Engineer: The target is Protein ApaG from Robiginitomaculaceae: MDKSENHGKSETKDGSAVPPIMPPMFEQRTGDVVVRVEPEYLAEQSSPSDGRFIWAYTVEIDNQSADDLRVTGRYWHIADSRGQVQEVRGQGVVGEKPVVKAGEQFRYTSGAPLSAPSGMMSGTYRVEPESGDAYDVEIPVFVLDSPFEGTMFN

The starting minibinder is: MEGYYAVVYNDGSMDLYDPDGERVEGARLLSASDRYAVFEYDGEIYVAKRQSESEDSARYDVLQNP

The predicted pose of the binder on its target:
Amino acid sequence: MDKSENHGKSETKDGSAVPPIMPPMFEQRTGDVVVRVEPEYLAEQSSPSDGRFIWAYTVEIDNQSADDLRVTGRYWHIADSRGQVQEVRGQGVVGEKPVVKAGEQFRYTSGAPLSAPSGMMSGTYRVEPESGDAYDVEIPVFVLDSPFEGTMFN
Amino acid sequence: MEGYYAVVYNDGSMDLYDPDGERVEGARLLSASDRYAVFEYDGEIYVAKRQSESEDSARYDVLQNP
């Protein structure tokens, strides 16, 4: 009578070849332009006891159109879990007005400091095709989650 | 803060530089790791991403806030 339920060990996985589980990436299409955002909570840069919650978010602007597009403006709507709202309007992104060539992508990373443990962001980019009128492309609504919102004392 | 970068020293201090490489006064480091740093400047909080390191310091390029 053996109670041994030893299965072969070596169940340690490197974590790189996981089945296709979509990472937390948000995306939104406007015509032939897709905006993707991947937020990441920065636990080491955050201080919940000081009311500081820090994310980085990486944006990808995927230009599937036939035109080169210059990113000339941005609009952000940012709401946090305490009910505060910020709106930001600015020229370009990351201090530039990058040109995203037809069929190519542009990626950048920005910081998002909040005073609440979670929030939600959305907005638009203004793009100007080389030939034609400027238009807005939608930024997906995405959430800024942290482990502290619902679990700080659980 | 386009083109700004922070240099974080092993003793936990920092310097902030503008795009021309001129040191800017008044930055205060809050946290740094092997990937990111966070600091306060002019009443705002900024995130910077680690780019390189030297013997006693590491460089972080300042990310734009939203």

Analyst: Every structure and change in binding discussed here is a computational prediction, not a measurement.

Engineer: The first trial is S31L, in the binder's third strand. What happens?

Analyst: It ranks lower than the start. Serine hydrogen-bonds to the target's Q45 and E44 backbone. Leucine has no hydroxyl to do that, which may matter, but the variant has no reliable pose to inspect.

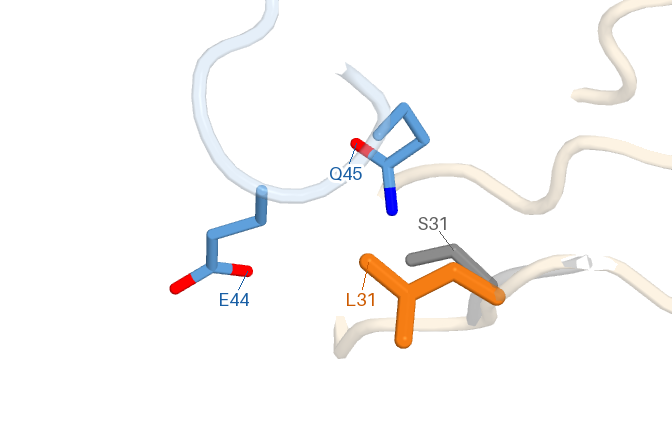
Binder mutation S31L overlaid on the earlier pose near target E44 and Q45, with the old side chain gray, the new one orange and target residues blue. Dashes in these pictures mark polar contacts in a single prediction; the description keeps to bonds found in a majority of the models.

Engineer: What about V38W, in the fourth strand?

Analyst: It underperforms badly in silico. Valine rests against target Q45 and I54. Tryptophan may be too bulky for that space, though its placement is uncertain.

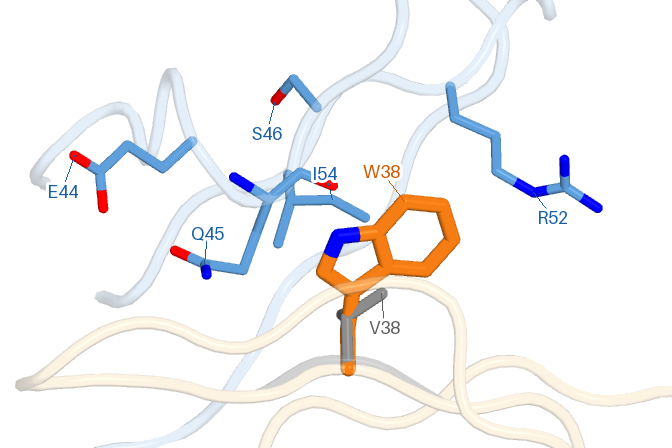
V38W overlaid on the earlier pose, near target Q45, R52 and I54.

Engineer: And L63F, in the C-terminal loop?

Analyst: Predicted affinity decreases. Leucine lies against target T109 and S110. The mutant settles into no dependable pose, so the cause is unclear.

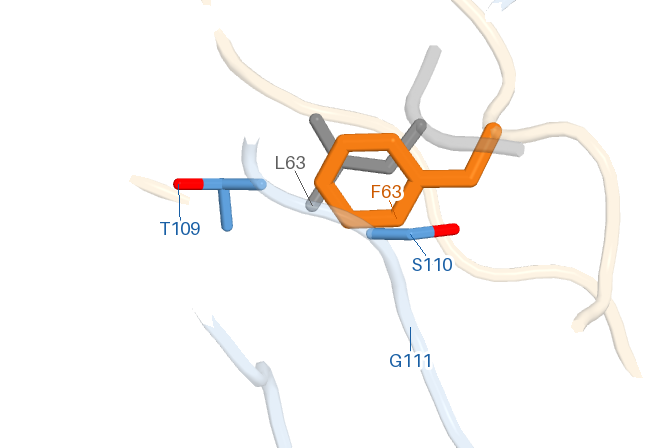
L63F beside target T109, S110 and G111.

Engineer: How does E2F fare, in the N-terminal loop?

Analyst: It comes out ahead in the prediction and becomes the running best. Glutamate touches only target G95, while phenylalanine covers V94 too, so a nonpolar ring probably suits this patch. The gain comes despite binder S31 losing its hydrogen bond to target Q45, and binder P66 its contact with A112.

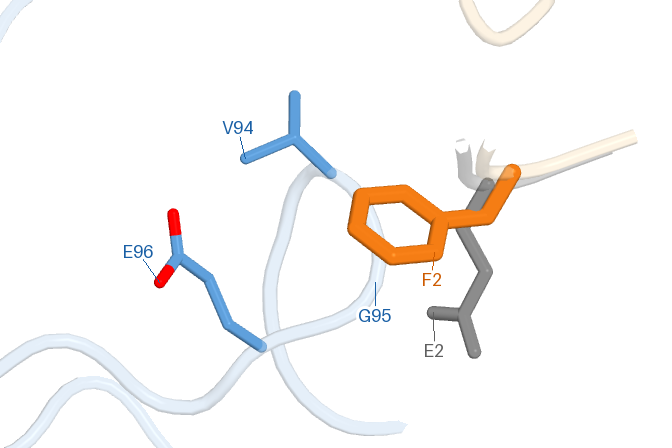
E2F with target V94, G95 and E96.

Engineer: What does L63F do with F2 in place?

Analyst: It ranks far lower. The ring keeps leucine's contacts and adds target G111. However, neighbouring binder Q64 loses its backbone pairing with G111 and its packing on V94, while gaining a hydrogen bond to the G95 backbone. Binder S33 also loses its bond to target E44. The larger side chain may push the tail out of position.

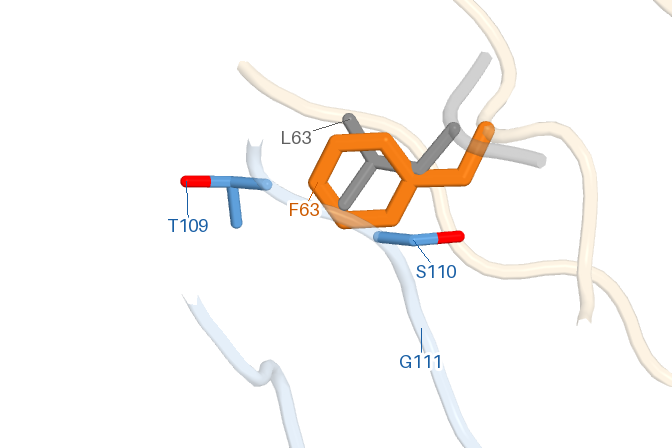
L63F next to target T109, S110 and G111.

Engineer: What about P66K, at the binder's C-terminus?

Analyst: It falls behind the running best in the prediction. Proline packs against target Y57, W76, I78 and M121. Lysine keeps only I78 of that packing and adds A112. Its side chain hydrogen-bonds to Q86 and the P113 backbone, and its main chain to R74, W76 and G111. Those bonds apparently cannot offset placing a charge in a largely hydrophobic pocket.

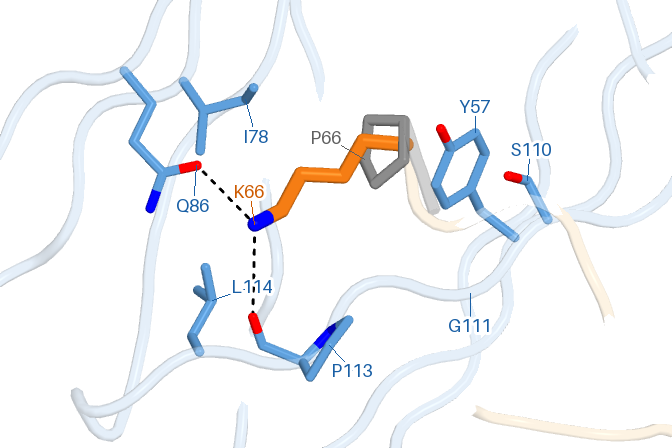
P66K among target Y57, I78, Q86 and P113.

Engineer: And A32G, in the third strand?

Analyst: Predicted affinity drops. Both residues merely graze target Q45, but adjacent binder S33 loses its hydrogen bond and packing with target E44. Glycine's flexibility may loosen this stretch.

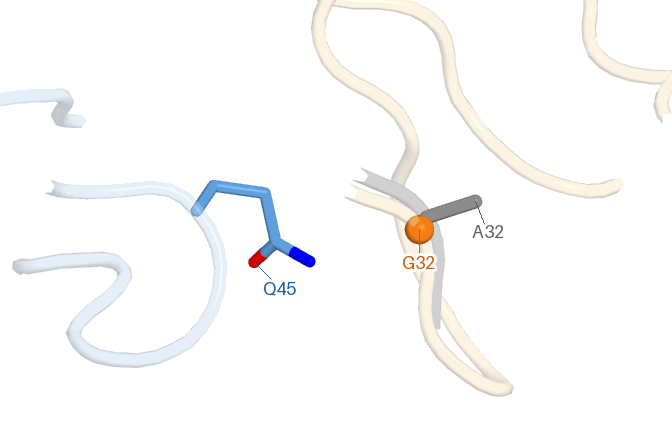
A32G near target Q45.

Engineer: How about R50L, in the fifth strand?

Analyst: It outperforms the running best in silico and is carried forward with E2F. Neither arginine nor leucine makes a lasting contact with the target, so the interface doesn't explain the gain. An effect on the binder's own fold is possible.

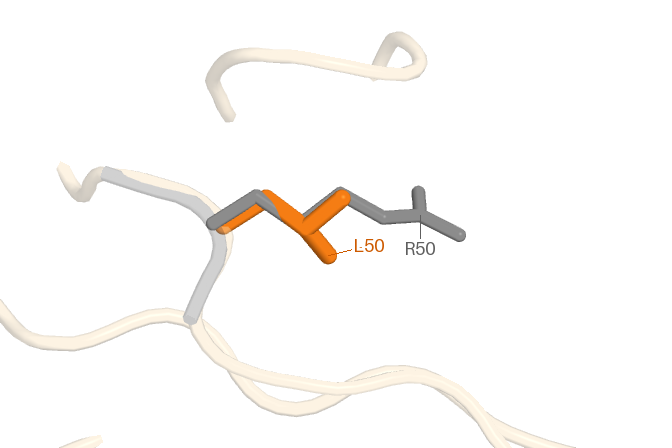
R50L, with no target residue close enough to draw.

Engineer: What comes of N65Q, in the tail?

Analyst: Predicted affinity decreases sharply. Asparagine packs against target P113, whereas glutamine only brushes it, along with R74, S110 and G111. Binder Q64 gains a hydrogen bond to the target's V94 backbone, but the extra methylene at 65 seems to spoil a close fit.

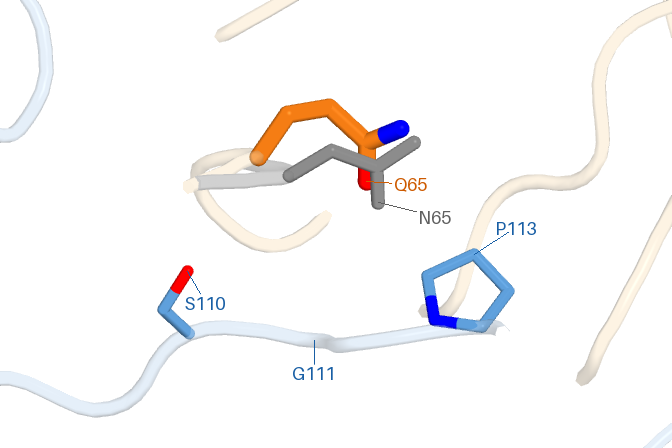
N65Q beside target S110, G111 and P113.

Engineer: What if F2E restores the original glutamate?

Analyst: That ranks much lower. Contact with target V94 disappears, leaving only G95. This mirrors the earlier gain and supports the idea that covering V94 is what makes phenylalanine useful.

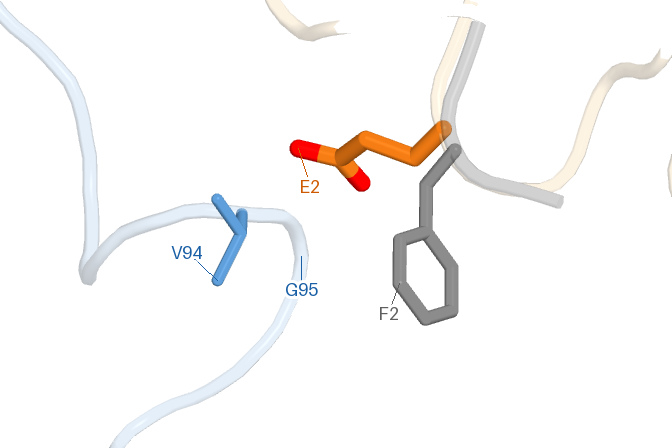
F2E with target V94 and G95.

Engineer: And S31L on the E2F/R50L design?

Analyst: It comes out far behind in the prediction. Leucine packs against target E44, but serine's hydrogen bond to that residue's backbone is gone. Both trials here suggest that a small hydrogen-bond donor fits this helix better than a larger, oily group.

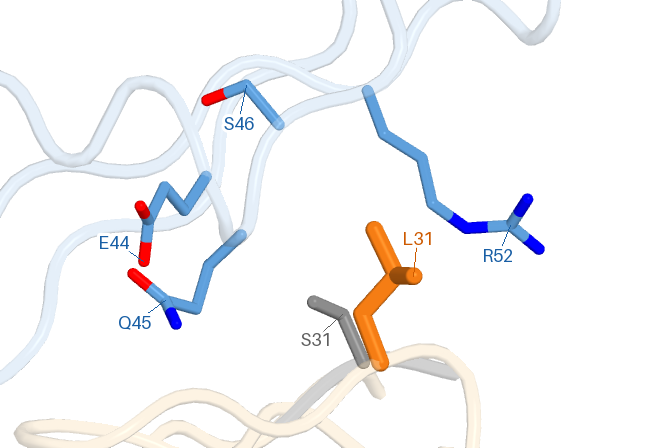
S31L beside target E44, Q45, S46 and R52.

Engineer: What does Y36L do, in the fourth strand?

Analyst: It underperforms heavily in silico. Tyrosine packs against target L42, Q45 and A56, and its backbone hydrogen-bonds to Q45. Leucine may be unable to replace that broad, flat ring, but its pose is too uncertain to show what is lost.

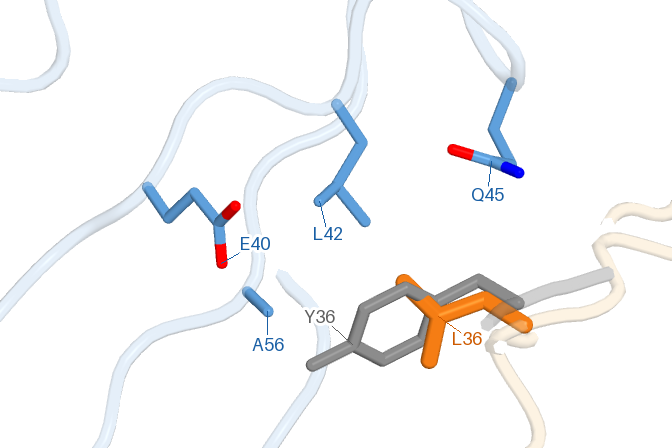
Y36L near target E40, L42, Q45 and A56.

Engineer: How does P66F compare?

Analyst: Predicted affinity increases, making E2F/R50L/P66F the running best. Phenylalanine keeps proline's packing on target I78 and M121, and exchanges Y57 and W76 for V88, A112 and P113. Its main chain hydrogen-bonds to R74, W76 and G111. Lysine makes those bonds too, so the ring filling the pocket is the likelier benefit. Elsewhere, binder S31 regains its bond to target Q45, while S33 loses its bonds to E44 and Q45.

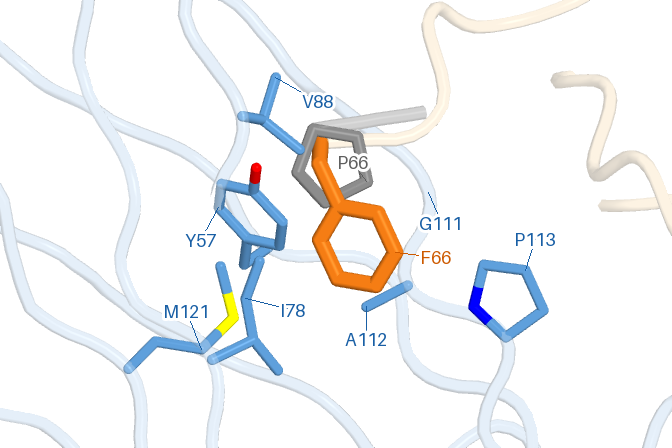
P66F among target I78, V88, A112, P113 and M121.

Engineer: And adding a hydroxyl with F66Y?

Analyst: The ranking is essentially unchanged, so F66 stays. Tyrosine retains every phenylalanine contact and adds a hydrogen bond to the target's P113 backbone. That bond may only repay the cost of taking the hydroxyl out of water.

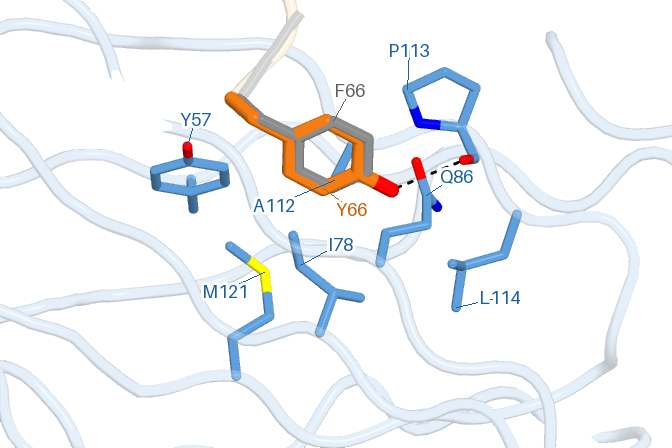
F66Y among target I78, Q86, P113 and M121.

Engineer: What about Q64I, in the same tail?

Analyst: It ranks far below the running best. The main-chain bonds to target S110 and G111 persist, but glutamine's hydrogen bond to the V94 backbone gives way to simple packing on V94. Binder F2 gains contact with target E96. The likely cost is losing a polar partner for the target's backbone.

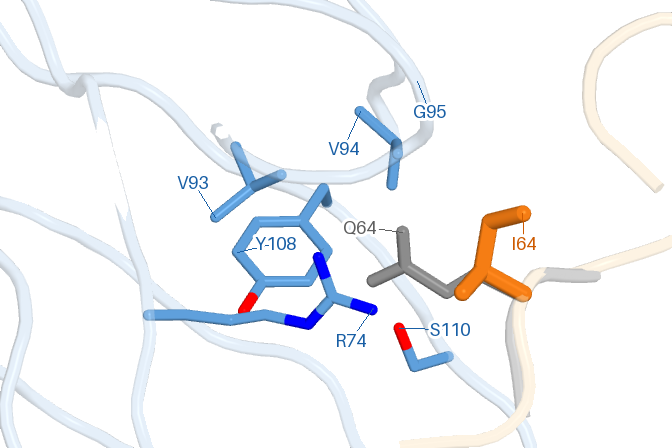
Q64I beside target R74, V94, G95 and S110.

Engineer: How does Y36F, in the fourth strand, turn out?

Analyst: It comes out about level in the prediction, and Y36 stays. Phenylalanine keeps the packing on target L42, Q45 and A56, and the backbone bond to Q45. Set beside the leucine result, this suggests that the ring matters and the hydroxyl is dispensable.

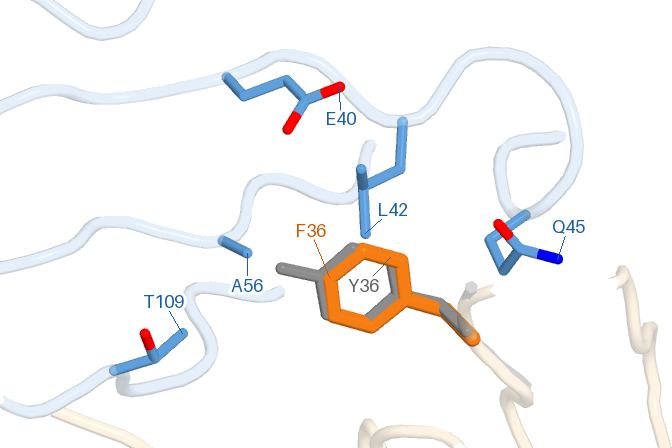
Y36F with target L42, Q45 and A56.

Engineer: And F66I, at the C-terminus?

Analyst: Predicted affinity falls steeply. Isoleucine keeps the main-chain bonds and adds one to target Y57, while binder S33 gains a bond to Q45. It retains most of the packing, trading target P113 for W76. These contacts don't clearly explain so large a drop, but the pocket seems to prefer a flat ring to a branched chain.

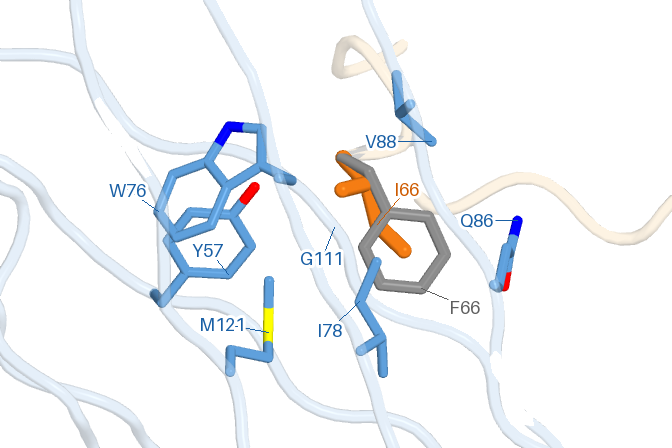
F66I among target Y57, W76, I78, V88 and M121.

Engineer: Which design is best overall?

Analyst: E2F/R50L/P66F, which ranks far above the start and has a confidently predicted interface: MFGYYAVVYNDGSMDLYDPDGERVEGARLLSASDRYAVFEYDGEIYVAKLQSESEDSARYDVLQNF

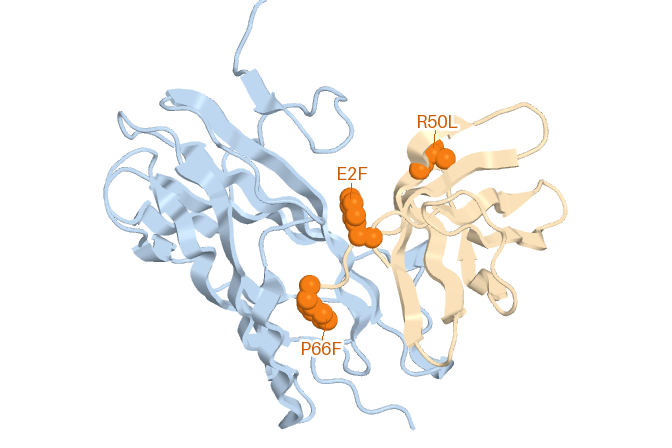
The final complex, with the target pale blue, the binder pale orange and the side chains that differ from the start as orange spheres.

Engineer: So what does this target want from a binder?

Analyst: The predictions favor aromatic rings at three binder positions. At 66, phenylalanine or tyrosine fills the pocket of target I78, V88, A112, P113 and M121. At 36, either ring covers target L42, Q45 and A56. At 2, phenylalanine lies over target V94 and G95, also touching K13 in the final model.

Between these, they favor side chains that fit closely or hydrogen-bond. Binder S31 bonds to the target's E44–Q45 helix, and V38 sits against Q45 and I54. In the tail, L63 rests on target S110, Q64 bonds to V94, S110 and G111, and N65 packs on P113. Leucine is also preferred to arginine at 50, for reasons the contacts don't reveal. The binder's R35 salt bridge to target E40 and the packing of L30, I45 and V47 complete the interface, but go untested.

The modelled results argue against extra bulk at binder positions 38, 63 and 65, and against swapping the polar residues at 31 and 64 for hydrophobic ones. They also disfavor glutamate at 2, glycine at 32, leucine at 36, and lysine or isoleucine at 66.